Fitting a minibinder to an EthD family reductase

A glutamate projects from a helix of the target, an EthD family reductase from Chloroflexota, and hydrogen-bonds to a run of backbone in a 71-residue minibinder. Every structure and outcome here is computed, and none rests on a binding measurement.

The target sequence, possibly one domain of the protein: MKQEFGNALMVVFMEPESGTEREFNEWYNEHHVPERVSVPGILSARRYELADGEGALKYLAIYELENEEVLHSEDYLKNVEESTPMNFPRPKVQRLVYRQSFPESGAYEDKS

The starting binder: QKFKLYEAIRKKLGDVDPDDLENILDVKVLRVEEDDDKGTMTAYYRFTFRDKKGKIITVDVPVTYDDADLI

Computed backbone of the complex, before any changes:
């Protein structure tokens, strides 16, 4: 069982081309997420749709990482090379990596 | 299938027998470099295969990934 929290996130904003949204979501949910999360050190992934706001890409994926060095690992790169390819035009992408600054580990929860 | 890696090997070696690329003995990542300005990551691979004469051939190839590759 993978641990719930790590020290980093990969945060990916995406917008598929008009008319390809169904294929984009099917590929992501059925192939891409399970394949990426199988990488040692990628602890979990969650996908979101934009619910409110302007000037932002419609989709968000958040990967919980043990640490940012996971994204330089041989296991990650092998997964990138071997994972199921997109069968639709490449989406617009902004990919960011964040290091947890607070709390030092885990998640802060209300203890009241 | 190792799509970008196979293309990089073909570009480096030129006239490579496709059957040799299907019989890979080893692939190692030697290092990774990021280019923040371009939003890319380059992995330097060491690729080993056996040719049809039984000779072991090792080649080092860079492969560059953009953000869409890395999601």
């Amino acid at each position: 069982m993978k641990q719930e929290f790590g020290n980093a996130l990969m945060v990916v904003f995406m917008e598929p081309e008009s008319g390809t949204e169904r294929e984009f979501n099917e590929w992501y949910n059925e192939h891409h997420v399970p394949e990426r999360v199988s990488v040692p050190g990628i602890l979990s992934a969650r996908r979101y749709e934009l619910a409110d706001g302007e000037g932002a890409l419609k989709y968000l994926a958040i990967y919980e990482l043990e640490n940012e060095e996971v994204l330089h690992s041989e296991d990650y790169l092998k997964n990138v090379e071997e994972s199921t390819p997109m069968n639709f035009p490449r989406p617009k992408v902004q990919r960011l990596v964040y290091r947890q600054s607070f709390p030092e580990s885990g998640a802060y929860e209300d203890k009241s | 299938q190792k799509f970008k890696l196979y293309e990089a090997i073909r570009k480096k070696l030129g006239d490579v027998d496709p059957d040799d690329l299907e019989n890979i003995l080893d692939v190692k990542v030697l290092r990774v470099e990021e280019d923040d300005d371009k939003g890319t990551m380059t992995a330097y691979y060491r690729f080993t295969f056996r040719d049809k004469k039984g000779k072991i051939i090792t080649v080092d190839v860079p492969v560059t990934y953009d953000d869409a590759d890395l999601i």

That glutamate, target Glu81, meets binder residues 3 to 5 and Tyr65. The binder's strands lie against target His72, Glu74 and Leu77. Its acidic tail runs past target Arg36, Arg90 and Arg95, ending with Ile71 among target Val12, Trp27, Tyr28 and His32. All mutations are in the binder, and each trial is made on and compared with the best design so far, called the current lead.

The first trial combines F3T and V32A. Binder Phe3, in the opening loop, bonds through its backbone to target Glu81, and Val32, on the first strand, touches target His72. Is this variant predicted to bind worse than the current lead? No, about equally, and it is set aside. Thr3 hydrogen-bonds to Glu81 and Ala32 still reaches His72, so the smaller side chains appear sufficient.

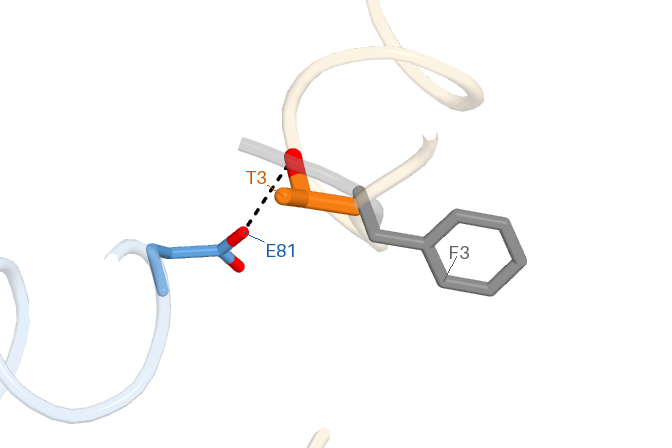
F3T beside target Glu81, with the old side chain gray, the new one orange and target residues blue. Only one of the repeated predictions is pictured each time, with dashes for its possible hydrogen bonds; only those that persist from model to model count as bonds in the text.

D67N and L70G alter the tail, where Asp67 lies against target Arg95 and Leu70 contacts target Tyr76, Val80 and Arg95. Would they be expected to raise or lower binding? Lower it sharply, most likely. No reliable bound arrangement emerges. Losing both a charge and a hydrophobic side chain may leave the tail unanchored.

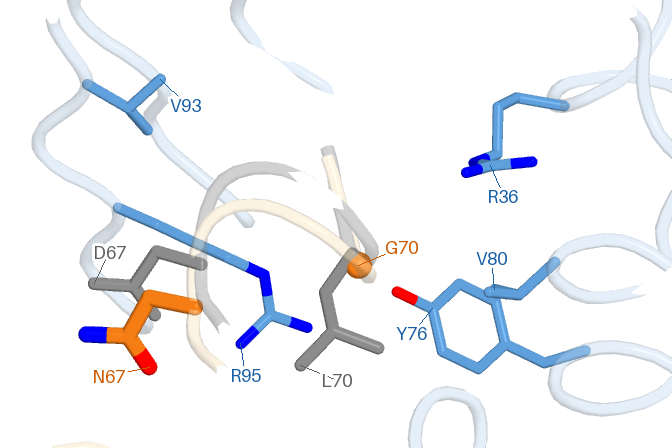
L70G and D67N with target Tyr76, Val80 and Arg95.

Next come V29I and D66G. Val29, on the first strand, touches target Glu74 and Leu77, while Asp66 forms a salt bridge with target Arg90. Does the target gain a stronger predicted partner? No, a weaker one. Ile29 keeps both neighbors but loses the backbone bond to Glu74, and Gly66 gives up the salt bridge. Either loss could be responsible.

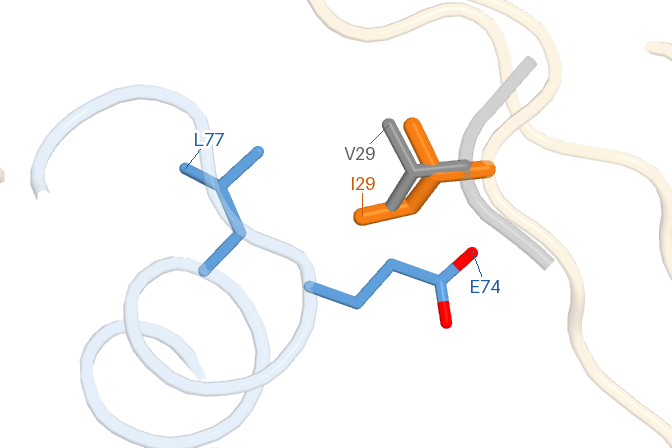
V29I with target Glu74 and Leu77.

V29N changes the same valine, while A68Y replaces a tail alanine that only grazes target Met86, Arg90 and Val93. Is modelled binding worse? Yes. Tyr68 settles against those residues and bonds to the backbone of target Pro91, but polar Asn29 loses Leu77, and binder Asp69 loses its salt bridge to Arg90. The new contacts seem not to repay the old ones.

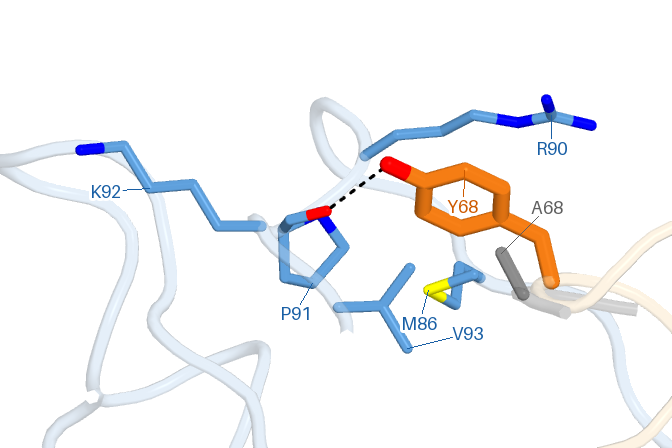
A68Y with target Met86, Arg90, Pro91 and Val93.

V32M and D67E lengthen the side chains touching target His72 and Arg95, respectively. Should binding rise or fall? It is predicted to fall. Met32 adds target Leu77, and Glu67 spreads across target Val93, Gln94 and Arg95. Binder Val29 loses its backbone bond to target Glu74, hinting that the added length disturbs the fit.

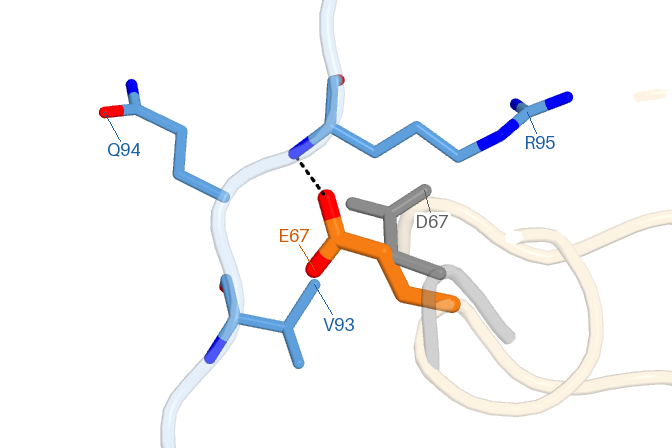
D67E with target Val93, Gln94 and Arg95.

K2L replaces a lysine at the edge of target Glu81 and Glu82, and E34D shortens a first-strand glutamate that hydrogen-bonds to target His72. Is the result a stronger partner in the model? Yes, and both mutations enter the current lead. Leu2 remains peripheral and Asp34 keeps the hydrogen bond, while binder Val27 gains a backbone bond to target Lys78. The binder may sit slightly differently, but the mutated residues' own contacts do not explain the gain.

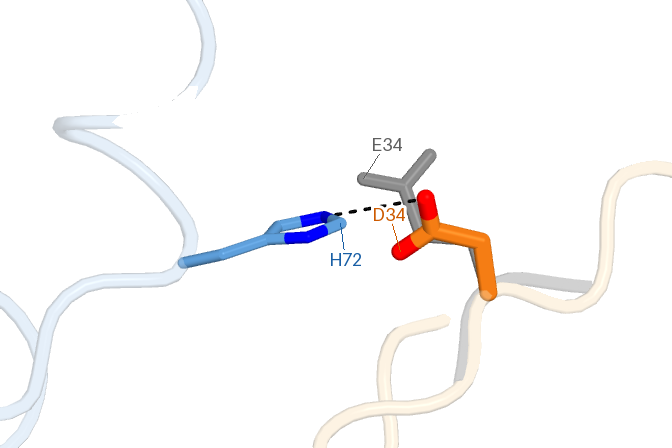
E34D with target His72.

V29T comes with M41R. Val29 rests against target Glu74 and Leu77, and Met41, on the second strand, against target His72. Is predicted binding worse? Yes, far worse. Thr29 nearly loses both neighbors. Arg41 hydrogen-bonds to His72 and the backbone of target Leu71, but brings positive charge near target Arg95. Repulsion may contribute, and binder Phe3 also loses its hold on target Glu81.

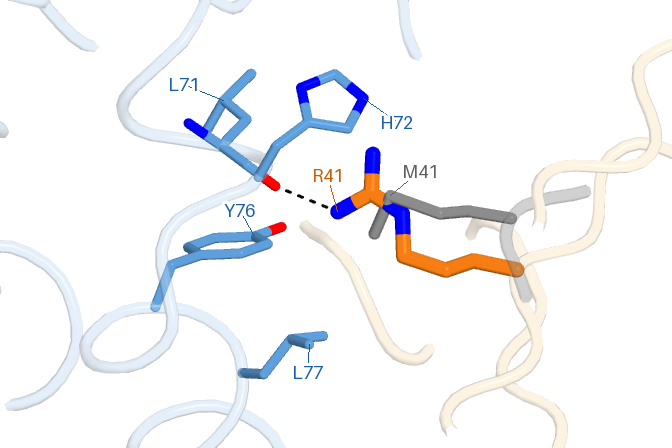
M41R with target Leu71, His72, Tyr76 and Leu77.

G39R and Y45W both lie on the second strand, where Gly39 makes no lasting contact and Tyr45 just brushes target Leu77 and Glu81. Would they be expected to raise or lower binding? Raise it, most likely, and both join the current lead. Arg39 hydrogen-bonds to the backbone of target Arg95, and Trp45 covers target Leu77, Lys78 and Glu81. The larger ring plausibly buries more of this helix, though the two contributions cannot be separated.

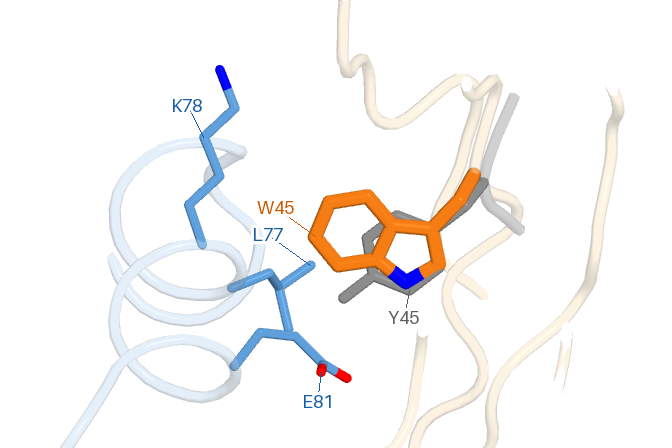
Y45W with target Leu77, Lys78 and Glu81.

F3E and D34E follow. Phe3 now meets target Glu81 through both packing and backbone bonds, and Asp34 bonds to target His72. Do they give the target a stronger predicted partner? No, a weaker one. Glu34 retains its bond, but Glu3 keeps only part of the backbone bonding and loses the packing. Placing an acid beside Glu81 is a plausible cost.

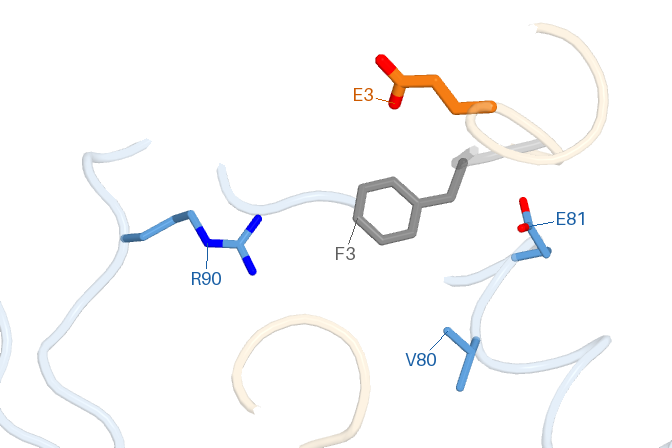
F3E with target Val80, Glu81 and Arg90.

D34E returns with M41L, changing two residues that touch target His72. Is this variant computed to bind worse? No, it is equivalent, and the current lead stays. Glu34 still bonds to His72, while Leu41 only skims it. The methionine contact seems dispensable, and the tolerance of D34E here points to F3E as the previous trial's problem.

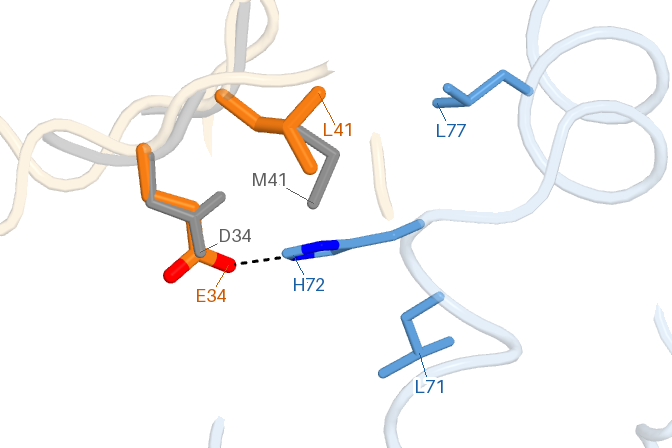
M41L and D34E with target Leu71, His72 and Leu77.

D67P and L70A revisit the tail. Asp67 now forms a salt bridge with target Arg95, and Leu70 lies against target Tyr76, Val80 and Arg95. Which way should binding move? Down, the prediction says. Proline cannot form the bridge, and Ala70 keeps its backbone bonds but packs against Tyr76 alone. Binder Asp66 loses target Arg90 and Ile71 loses target Trp27, suggesting a loosened tail.

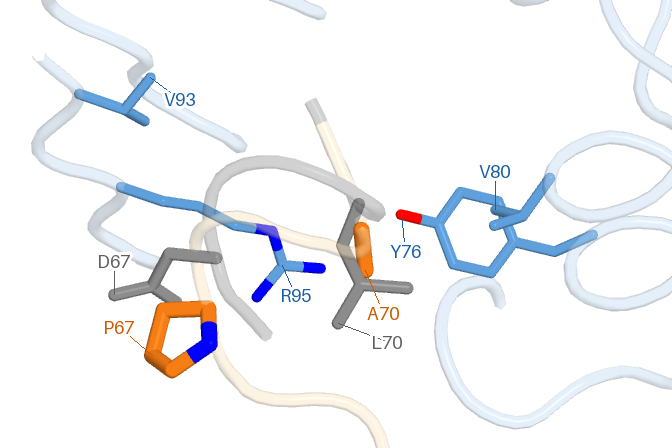
L70A and D67P with target Tyr76, Val80, Val93 and Arg95.

L2F enlarges the leucine skirting target Glu81 and Glu82, and D34A removes the group bonded to target His72. Is a stronger partner predicted? No, an equivalent one, which is not kept. Phe2 lies against both glutamates, while Ala34 loses contact. Either these changes offset each other or neither matters much.

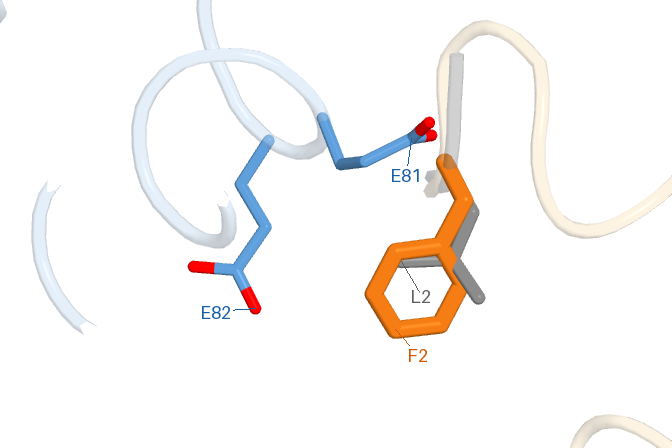
L2F with target Glu81 and Glu82.

Q1N and V63G change residues that scarcely reach target Glu81, one at the chain's start and one on the third strand. Is expected binding worse? Yes. Asn1 stays peripheral and Gly63 makes no contact, yet binder Phe3 and Leu5 lose backbone bonds to Glu81. Glycine often destabilizes strands and may weaken the support for that loop.

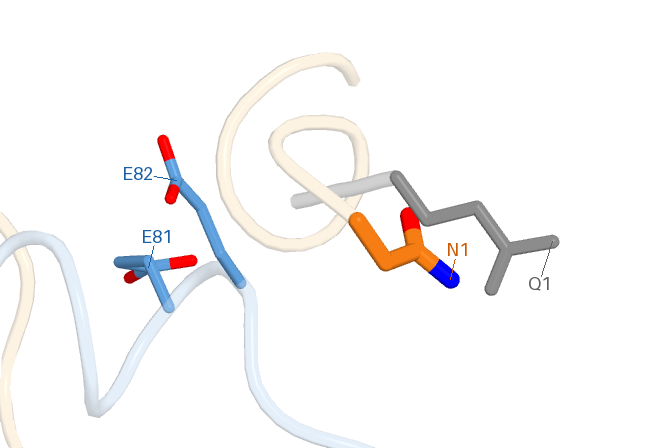
Q1N with target Glu81 and Glu82.

K4M accompanies D67R. Lys4 bonds through its backbone to target Glu81, and Asp67 pairs with target Arg95. Would binding be expected to rise or fall? Fall steeply, most likely. Met4 hardly reaches Glu81, and binder Phe3 loses it too. Arg67 bonds to the backbone of Arg95 but replaces an attractive charge with a like one, so both ends of the interface probably suffer.

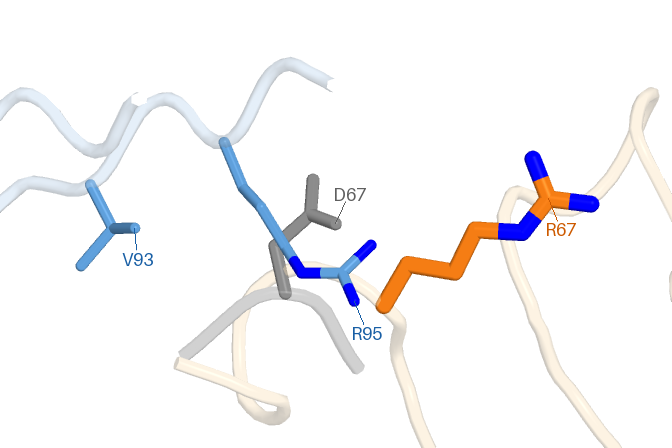
D67R with target Val93 and Arg95.

K4Y is paired with Y65M. Lys4 and Tyr65 both hydrogen-bond to target Glu81, and Tyr65, on the third strand, also touches target Leu77 and Val80. Does the model give a stronger partner? No, a much weaker one. Tyr4 leans on Glu81 and target Pro85 without the bond, and Met65, lacking a hydroxyl, retains only Leu77. Binder Phe3 also lets go, so packing apparently cannot replace the bonding around Glu81.

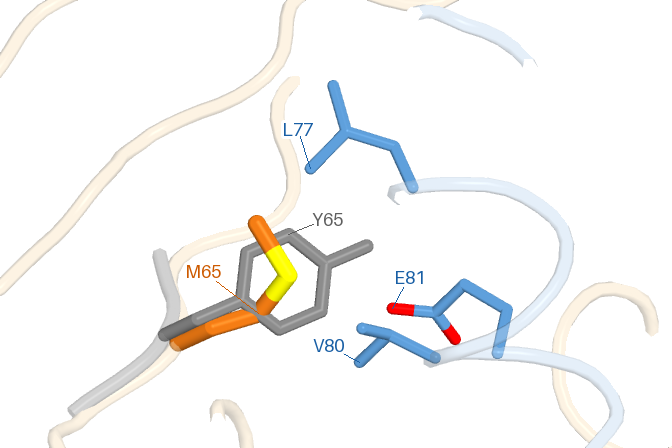
Y65M with target Leu77, Val80 and Glu81.

D69K and L70I alter adjacent tail residues. Asp69 pairs with target Arg90 and bonds through its backbone to target Arg36, while Leu70 contacts target Tyr76, Val80 and Arg95. Is predicted binding worse? Yes, by a wide margin. Lys69 loses both interactions and Ile70 loses Val80. Target Glu81 trades binder Phe3 for Ile9 and Lys12, suggesting that the binder shifts, perhaps because lysine suits these arginines poorly.

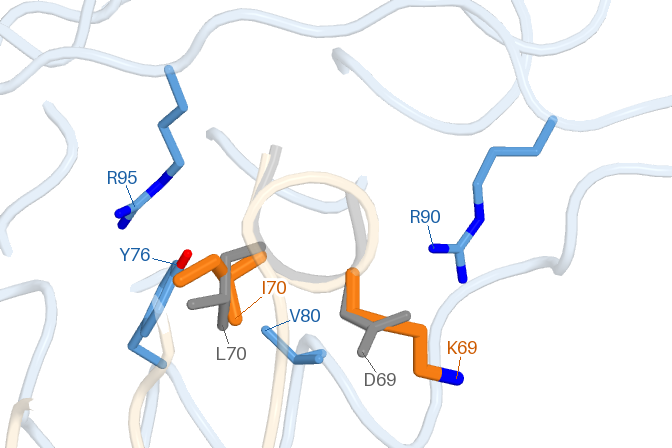
L70I and D69K with target Tyr76, Val80, Arg90 and Arg95.

L2A trims the leucine near target Glu81 and Glu82, and A43K replaces a second-strand alanine that now lightly touches target Leu77. Should they raise or lower binding? The prediction is a severe drop. The complex can no longer be modelled with confidence. A long, charged lysine may not fit beside Leu77, though no contacts are available to confirm this.

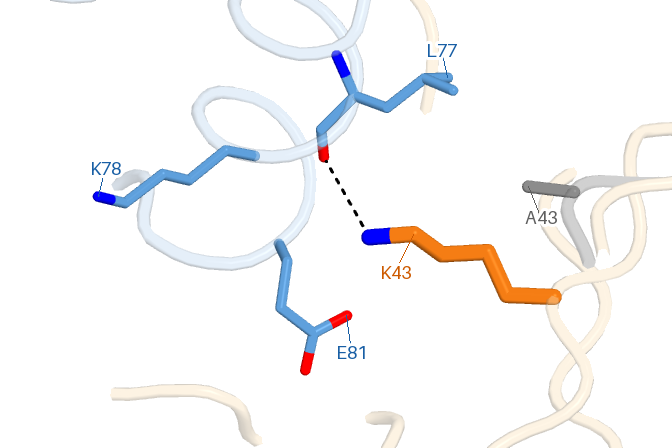
A43K with target Leu77, Lys78 and Glu81.

D34V replaces the aspartate bonded to target His72, and D36P a loop aspartate with no persistent target contact. Is a stronger partner expected? No, an equivalent one, and the current lead stands. Val34 only brushes His72 and Pro36 stays clear, further suggesting that the hydrogen bond from position 34 is optional.

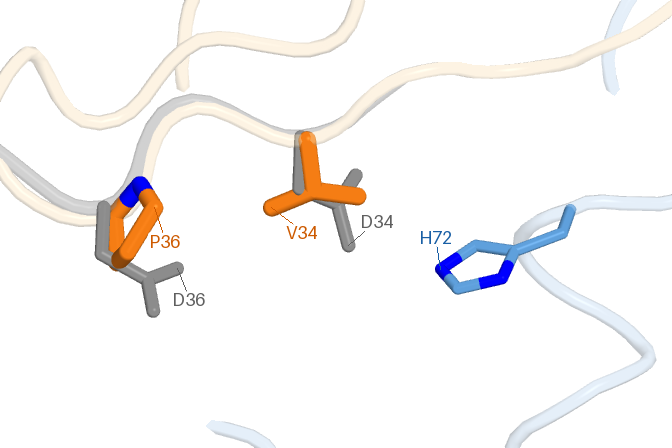
D34V and D36P with target His72.

The best design overall carries K2L, E34D, G39R and Y45W. Its interface is modelled with confidence, and it is predicted to bind far better than the starting binder.

Its sequence: QLFKLYEAIRKKLGDVDPDDLENILDVKVLRVEDDDDKRTMTAYWRFTFRDKKGKIITVDVPVTYDDADLI

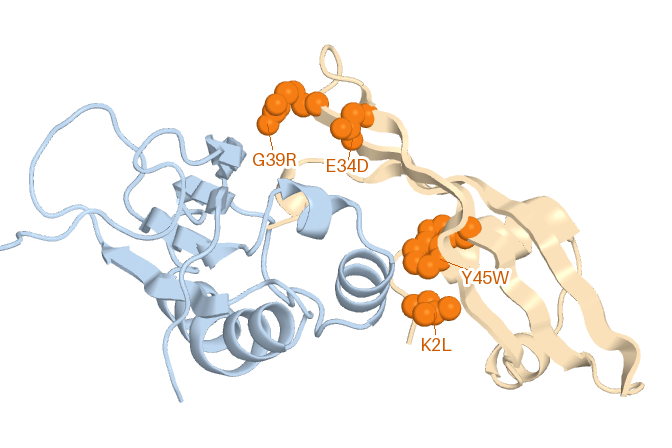
The whole final complex, with the target pale blue, the binder pale orange and side chains that differ from the start as orange spheres.

Because mutations came in pairs, preferences at single positions are inferences. The predictions favor a binder that surrounds target Glu81 with hydrogen bonds from the backbone of residues 3 to 5 and from Tyr65. Along target Leu77, they favor valine at binder position 29, a small residue at 43 and a large aromatic at 45, the last alongside Arg39 reaching the backbone of target Arg95.

In the tail, they favor aspartates at 66, 67 and 69 facing target Arg90 and Arg95, and leucine at 70 against target Tyr76 and Val80. Binder Ile71, never varied, supplies a hydrophobic end against target Val12, Trp27 and Val93. Position 34, beside target His72, accepts acidic or small nonpolar side chains. The predictions argue against positive charge at binder positions 41, 43, 67 and 69, an acid at 3, glycine at 63, a smaller side chain at 70, and new contacts that come at the expense of the bonds to target Glu81.